# Changes to a minibinder against a tetratricopeptide repeat protein

The target was a tetratricopeptide repeat protein from Streptomycetaceae.

Target sequence: MRDAEDIDVRGRLHTARELLAEGREREAAELVEYVLAHRTGLPAEDMAGSCGLSARLLALRGEQVRAGLLADLAVWLARSGTPGPCQARAFLDRAHTLHLLGDCEQALACLRTARELAPGHVPAPAPWEEPAQAS

Starting binder: EDDFLIDLFEELLDNGGKGFPKDQRRELVEMKDKLDEDLEEDDEDDDDDDDDRRRRRRRRRRRRRRRR

Co-folded model of the target and the binder:
Amino acid sequence: MRDAEDIDVRGRLHTARELLAEGREREAAELVEYVLAHRTGLPAEDMAGSCGLSARLLALRGEQVRAGLLADLAVWLARSGTPGPCQARAFLDRAHTLHLLGDCEQALACLRTARELAPGHVPAPAPWEEPAQAS
Amino acid sequence: EDDFLIDLFEELLDNGGKGFPKDQRRELVEMKDKLDEDLEEDDEDDDDDDDDRRRRRRRRRRRRRRRR
């Protein structure tokens, strides 16, 4: 039962996001796979976060179908859990995933949806939303 | 490797199939169907080696594991 409430789960996800930012996607994937392998009893917020991060990792590998499915699942899970901010976060993860797959139009739609779901919780613009910043 | 995604979707379909609006359940079913389709393409994409033996073994190994 410790894994469901274990702060280590959130720490692993945080580390995986840092590894992803450094381009170390295999190491990030191992951490996320560990979390998903121990998903029994995991709160919906952590499950959604795990699926969203996994989607981003799969998108980096070009696994378009599975990445899209995990991003959609993250949104679905957040709908069943915490209202508002949790759903907005799931849409942000989906936006990042779609951007990685090259679907910037749908990525922007996800950002718009996140703002509608949590009007008082406005997600920071993603770096890719303003390409001139990244370039 | 065994795809944890299949198990995850099956678990969610068991939980979400009874108390959720039909639109939410339909979304989950569609995602699962796409995952199943992706797995079949991987099996078919085994070069032109999809003769009887491979297909029969593929079906038995995959079996869908049935819903849990």

Every structure and binding outcome described here was predicted by computation rather than measured.

1. After D7P/L28A, the binder was predicted to hold the target more loosely than the starting design, which remained the baseline. Binder Leu28 had rested against target Trp76, while binder Asp7 only grazed target Arg39. The candidate could not be placed reliably. A proline within helix 1 and the loss of a leucine against the indole are both plausible causes.

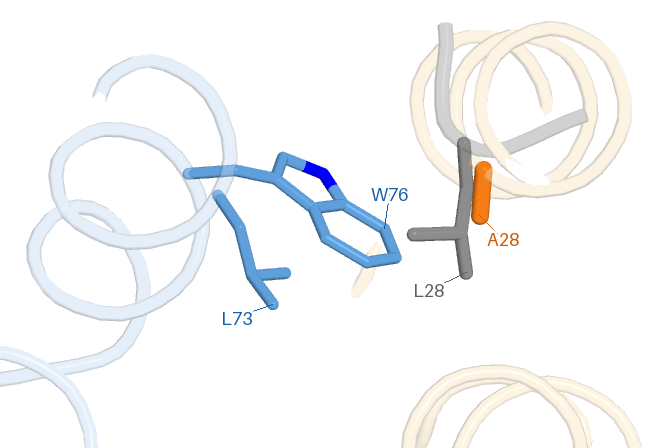
L28A beside target Leu73 and Trp76, with the old side chain gray, the new one orange and target residues blue. Only one of the repeated predictions is pictured each time, with dashes for its possible hydrogen bonds; a bond that most other predictions lack is treated as absent in the text.

2. Carrying L12A/G17A, the binder formed a modelled interaction that roughly matched the baseline's, and the changes were dropped. Binder Leu12 had packed against target Leu73 and Leu77, whereas alanine only brushed the surface; position 17 made no lasting contact either way. Binder Phe9 picked up target Leu69, perhaps offsetting the loss.

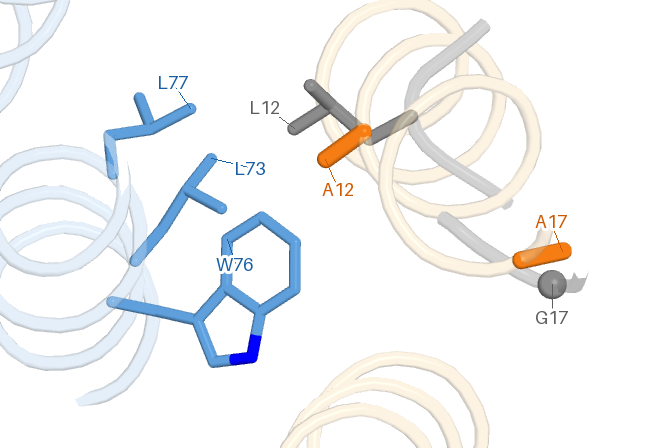
L12A/G17A with target Leu73, Trp76 and Leu77.

3. With G16W/D38H/D42E, predicted binding got better, and this candidate became the baseline. On binder helix 2, His38 kept the aspartate's contact with target Val65, and Glu42, one methylene longer than before, gained a salt bridge to target Arg66. Binder Trp16 found no steady partner, while binder Gln24 added packing against target Trp76. The bridge is an attractive explanation, though it was not tested alone.

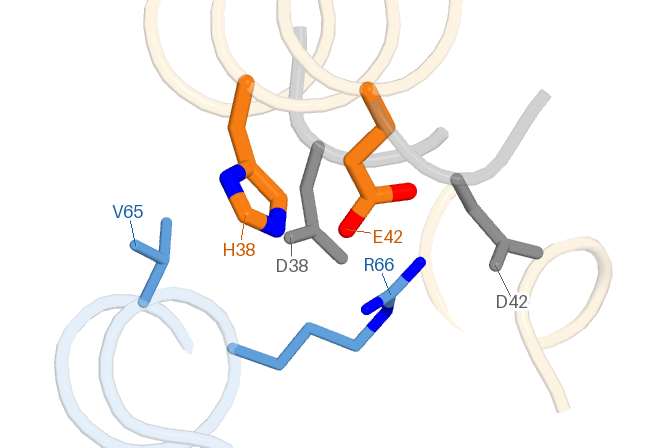
D38H/D42E with target Val65 and Arg66.

4. Once D2E/F4W was introduced, the computed interaction persisted essentially unaltered, so the baseline stood. Binder Trp4 covered target Leu36 and Leu70 as phenylalanine had, and Glu2 lost the salt bridge from binder Asp2 to target Arg66. Neither seemed to matter much, unless their effects cancelled.

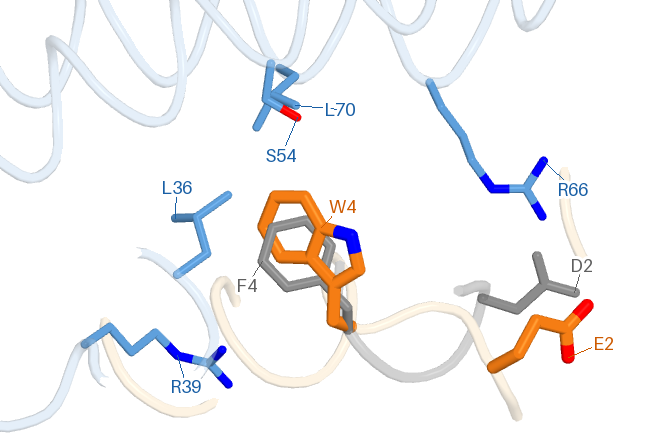
D2E/F4W with target residues including Leu36, Arg66 and Leu70.

5. Predicted binding after D2E/L5H/F9M was worse than the baseline's, and the candidate was discarded. Binder Leu5 had lain against target Arg66 and Leu70; histidine instead hydrogen-bonded to target Ser54 and touched Leu58. Binder Met9 spread onto Leu5's former partners, and Glu2 again lost the bridge. The whole binder shifted, taking its Leu8 off target Met47 and Leu73, possibly because a polar ring suited the leucine's site poorly.

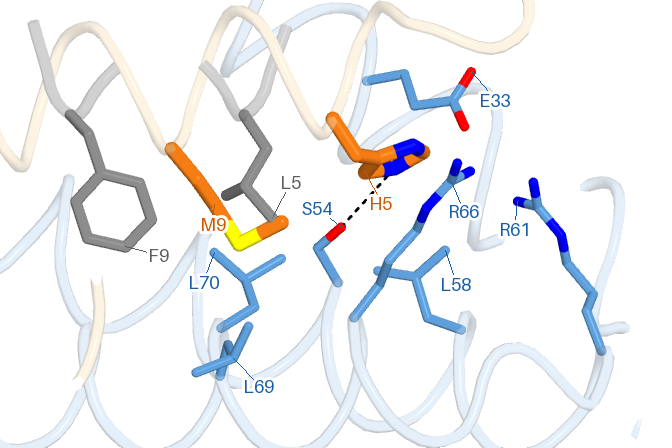
L5H/F9M with target residues including Ser54, Leu58, Arg66 and Leu70.

6. The upshot of F9Y/E11L/M31N was poorer predicted binding. In the baseline, which was kept, binder Phe9 met target Leu73, binder Glu11 paired with target Arg39, and binder Met31 lay across target Asp72, Leu73 and Trp76. The changes removed a charge and made two nonpolar contacts more polar, but without a dependable pose the cause stayed open.

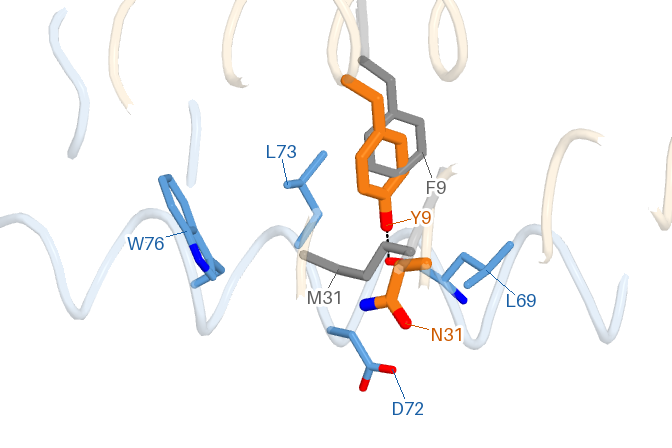
F9Y/M31N with target Leu69, Asp72, Leu73 and Trp76.

7. After Q24Y/E27D/L35A, the binder was expected to grip more loosely than the baseline, which stayed. Along binder helix 2, Tyr24 preserved a backbone hydrogen bond to target Trp76, but the shorter Asp27 lost the salt bridge to target Arg79, and Ala35 scarcely reached the leucine's partner, target Leu69. Either shortening could explain the decline.

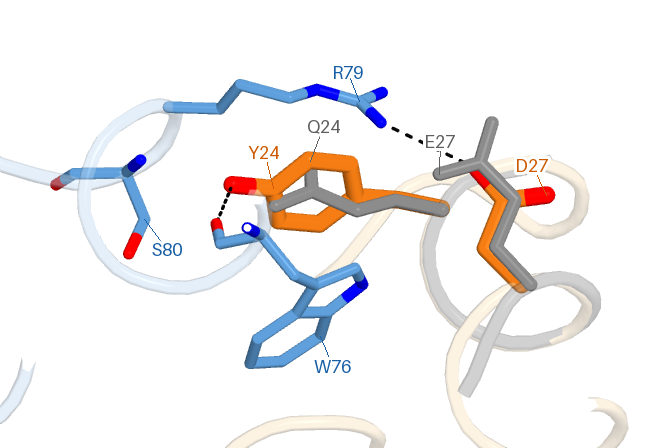
Q24Y/E27D with target Trp76, Arg79 and Ser80.

8. Carrying E11Q/L12V, the binder about matched the baseline in predicted strength and did not replace it. Binder Gln11 traded the salt bridge to target Arg39 for a hydrogen bond and packing, suggesting that a neutral polar partner could serve. Binder Val12 retained target Leu73 and Leu77 and added Trp76, while binder Gln24 lost its packing.

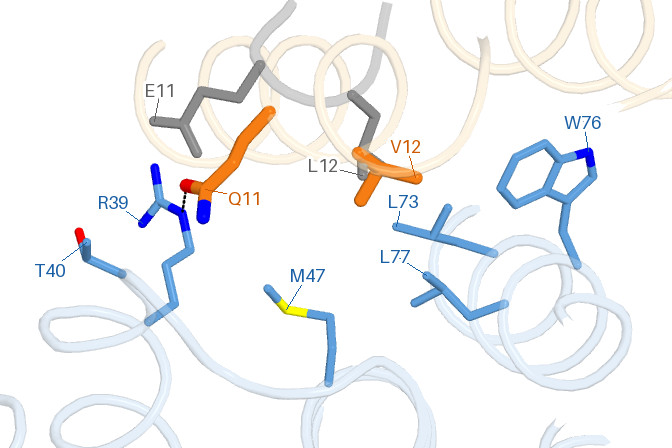
E11Q/L12V with target residues including Arg39, Leu73, Trp76 and Leu77.

9. As for E1P/E11D, computed binding stayed about where it was, and neither change was kept. Binder position 1 had no steady contact before or after, and Asp11 still reached target Arg39 despite its shorter side chain. Elsewhere, binder Asp3 and Trp16 gained target Arg66 and Ala44, respectively, while binder Leu8 lost target Met47.

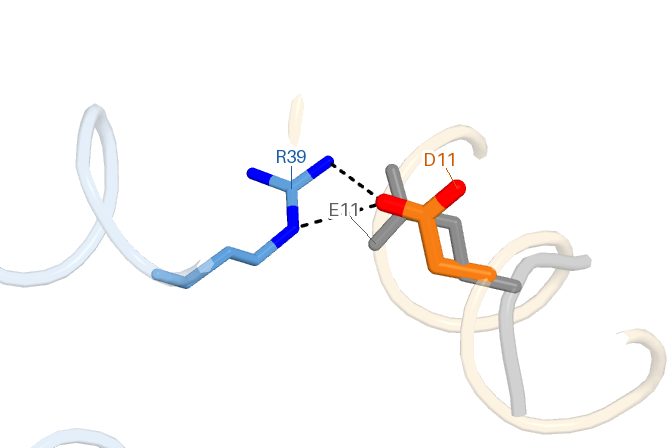
E11D with target Arg39.

10. Once D2Q/L12I was introduced, the modelled interaction was little altered, leaving the baseline in place. Binder Ile12 kept the leucine's contacts with target Leu73 and Leu77 and, like valine, added Trp76. Binder Gln2 gave up the bridge to target Arg66, another sign that this pairing was dispensable.

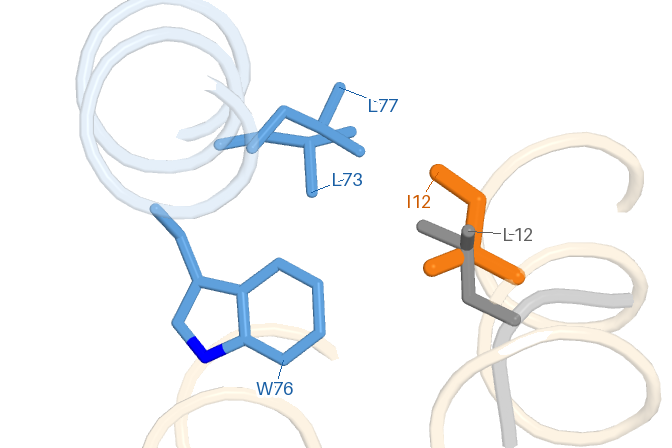
L12I with target Leu73, Trp76 and Leu77.

11. Binding after F9W/E27R/H38F was predicted to be worse, so the baseline was retained. Binder Trp9 extended from target Leu73 onto Leu69 and Leu70, and binder Phe38 from target Val65 onto Arg66. Binder Arg27, however, lost the salt bridge to target Arg79. That charge reversal may have outweighed the added packing, although the new rings could also have been at fault.

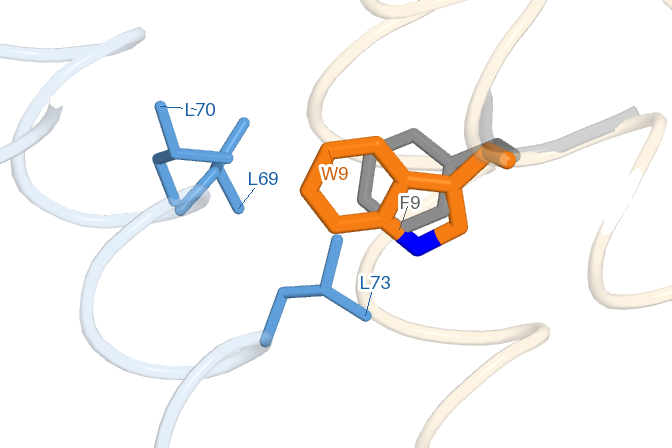
F9W with target Leu69, Leu70 and Leu73.

12. The result for L5F/L35F/L39F was poorer computed binding, and the candidate was set aside. Binder Leu5 had fitted against target Arg66 and Leu70, and binder Leu35 against target Leu69, while binder Leu39 was marginal. No trustworthy pose emerged; three rigid rings may have been too bulky for the helices to seat.

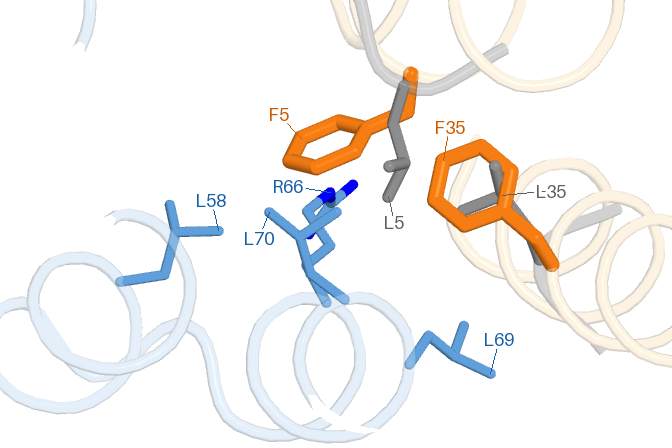
L5F/L35F with target Leu58, Arg66, Leu69 and Leu70.

13. After F4S/L8M, the binder was predicted to hold on about as tightly as the baseline, which remained. Binder Ser4 surrendered the phenylalanine's contacts with target Leu36 and Leu70. Binder Met8 kept target Met47 and exchanged Leu73 for Arg39 and Cys51. An aromatic at position 4 thus appeared unnecessary, at least alongside this flexible methionine.

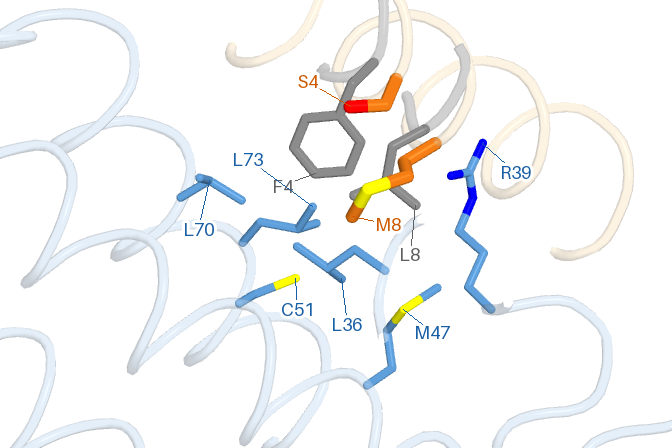
F4S/L8M with target residues including Leu36, Arg39, Met47 and Cys51.

14. Carrying F4V/L28R, the binder formed a far weaker predicted interaction than the baseline and was rejected. Binder Phe4 had covered target Leu36 and Leu70, and binder Leu28 target Trp76; the new contacts could not be assigned. Since position 4 had tolerated serine, suspicion fell on the charge at 28, where alanine had also accompanied a decline.

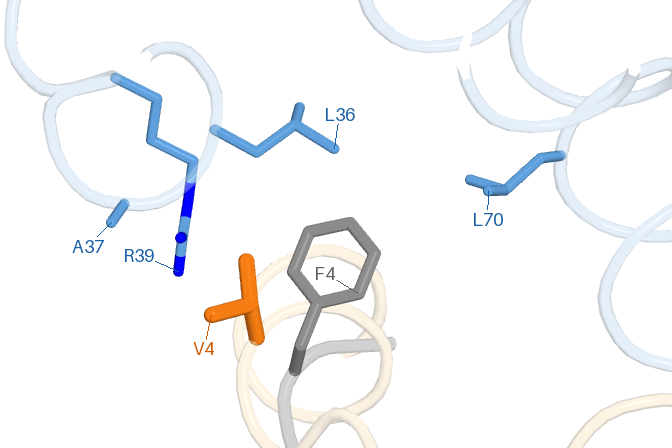
F4V with target Leu36, Ala37, Arg39 and Leu70.

15. With K32F/D49G, modelled binding got better, and both changes entered the baseline. Neither binder position, 32 in helix 2 or 49 in a loop, touched the target steadily before or after. Binder Asp3 gained a salt bridge to target Arg66, but the contacts offered no direct explanation of how these changes helped.

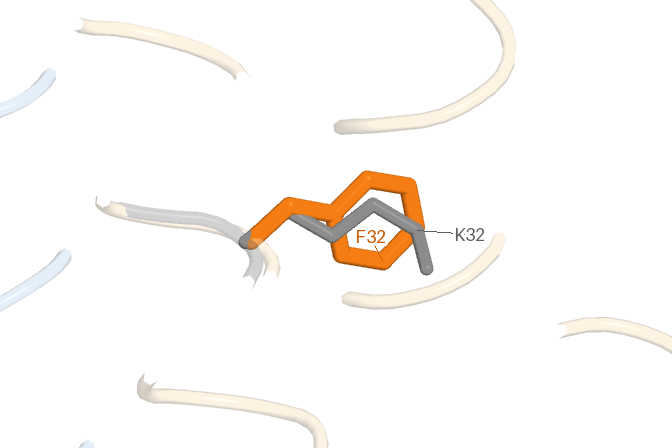
K32F, with no target residue near enough to draw.

16. Once D3N/L5A was introduced, the predicted interaction weakened, and the baseline held. Binder Asn3 lost the salt bridge to target Arg66, and binder Ala5 lost the leucine's packing against target Arg66 and Leu70. That bridge had come and gone between earlier models, making the missing hydrophobic bulk the likelier cause.

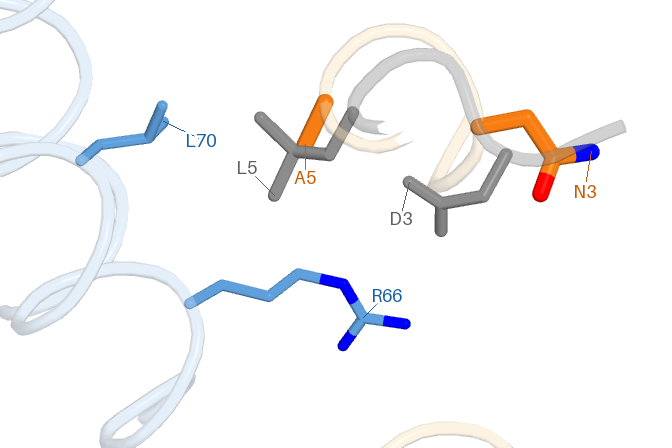
D3N/L5A with target Arg66 and Leu70.

17. Computed binding after L12A/M31I was better than the baseline's, and both changes were carried forward. Binder Ala12 only skimmed target Leu73, and binder Ile31 kept target Asp72 while losing the methionine's contacts with Leu69, Leu73 and Trp76. Meanwhile, binder Leu8 left target Leu73 for Arg39, and binder Phe9 and Trp16 gained target Leu69 and Met47, respectively. Shorter side chains may have let helix 1 settle differently.

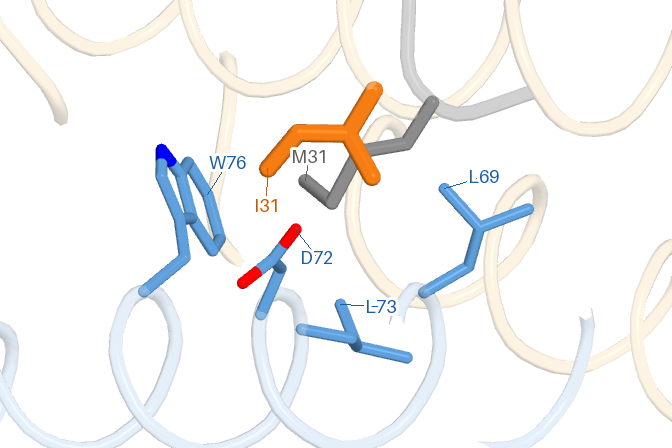
M31I with target Leu69, Asp72, Leu73 and Trp76.

18. The upshot of E11D/E37D was improved predicted binding and a new baseline. Binder Asp11 maintained the salt bridge to target Arg39, while position 37 still had no steady partner. Binder Leu8 and Ala12 closed onto target Leu73, and binder Trp16 onto target Arg39. A shorter bridge might have drawn helix 1 inward, but E11D had brought no gain in candidate 9, so the context or E37D may have mattered.

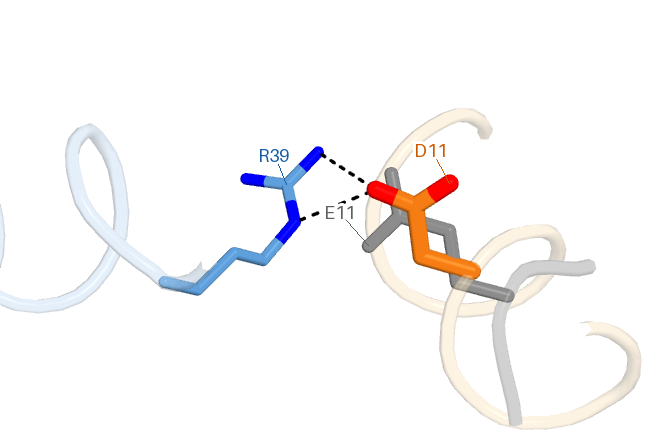
E11D with target Arg39.

19. After G17A/Q24A, the binder was predicted to hold on far more loosely than the baseline, and the changes were dropped. Binder Gly17 had grazed target Trp76, to which binder Gln24 made a backbone hydrogen bond. The candidate had no reliable pose. G17A had been tolerated in candidate 2, which pointed toward Q24A, although a methyl at 17 might now have crowded the indole.

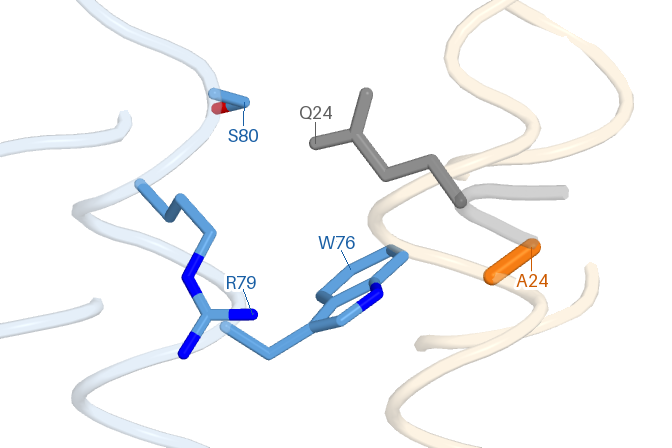
Q24A, laid onto the earlier design's pose, with target Trp76, Arg79 and Ser80.

The best design was candidate 18, predicted to bind far better than the start and with a confidently modelled interface. It carried E11D/L12A/G16W/M31I/K32F/E37D/D38H/D42E/D49G.

Final binder: EDDFLIDLFEDALDNWGKGFPKDQRRELVEIFDKLDDHLEEEDEDDDDGDDDRRRRRRRRRRRRRRRR

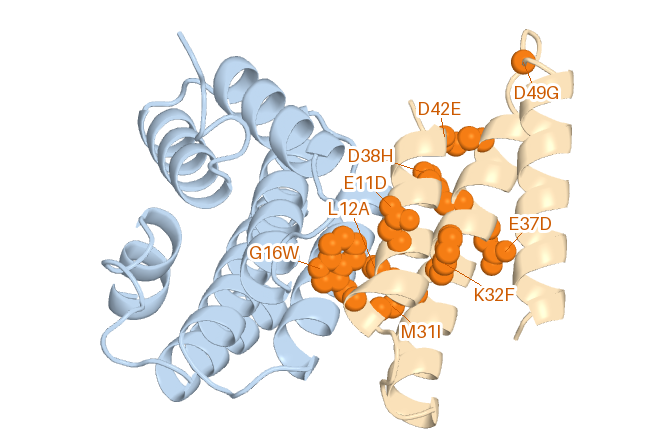
The final complex, with the target pale blue, the binder pale orange and side chains that differ from the start as orange spheres.

The predictions favored two helices presenting a hydrophobic face to target Leu69, Leu70, Leu73 and Trp76. Binder Leu5, Leu8, Phe9, Leu28 and Leu35 supplied that face, with loop residue Phe20 also against target Trp76 and compact Ala12 and Ile31 alongside. Binder Trp16, initially without a partner, ended up against target Arg39, Ala44, Met47 and Leu77 and hydrogen-bonded to the backbone of target Leu42, suggesting that a large aromatic suited that site.

Around this core, the models favored acids facing the target's arginines: binder Asp11 for Arg39, Glu27 for Arg79 and Glu42 for Arg66, which binder His38 also hydrogen-bonded. Reach appeared to matter, since aspartate made the bridge at 11 but not at 27 or 42. Binder positions 2, 4 and 12 were comparatively forgiving.

Because changes came in groups, the warnings are inferences. In the binder, the predictions argued against proline within helix 1, replacing the leucines at 5, 28 or 35, shortening or reversing the charge of Glu27, trimming Gln24 to alanine, and making the central hydrophobic contacts more polar.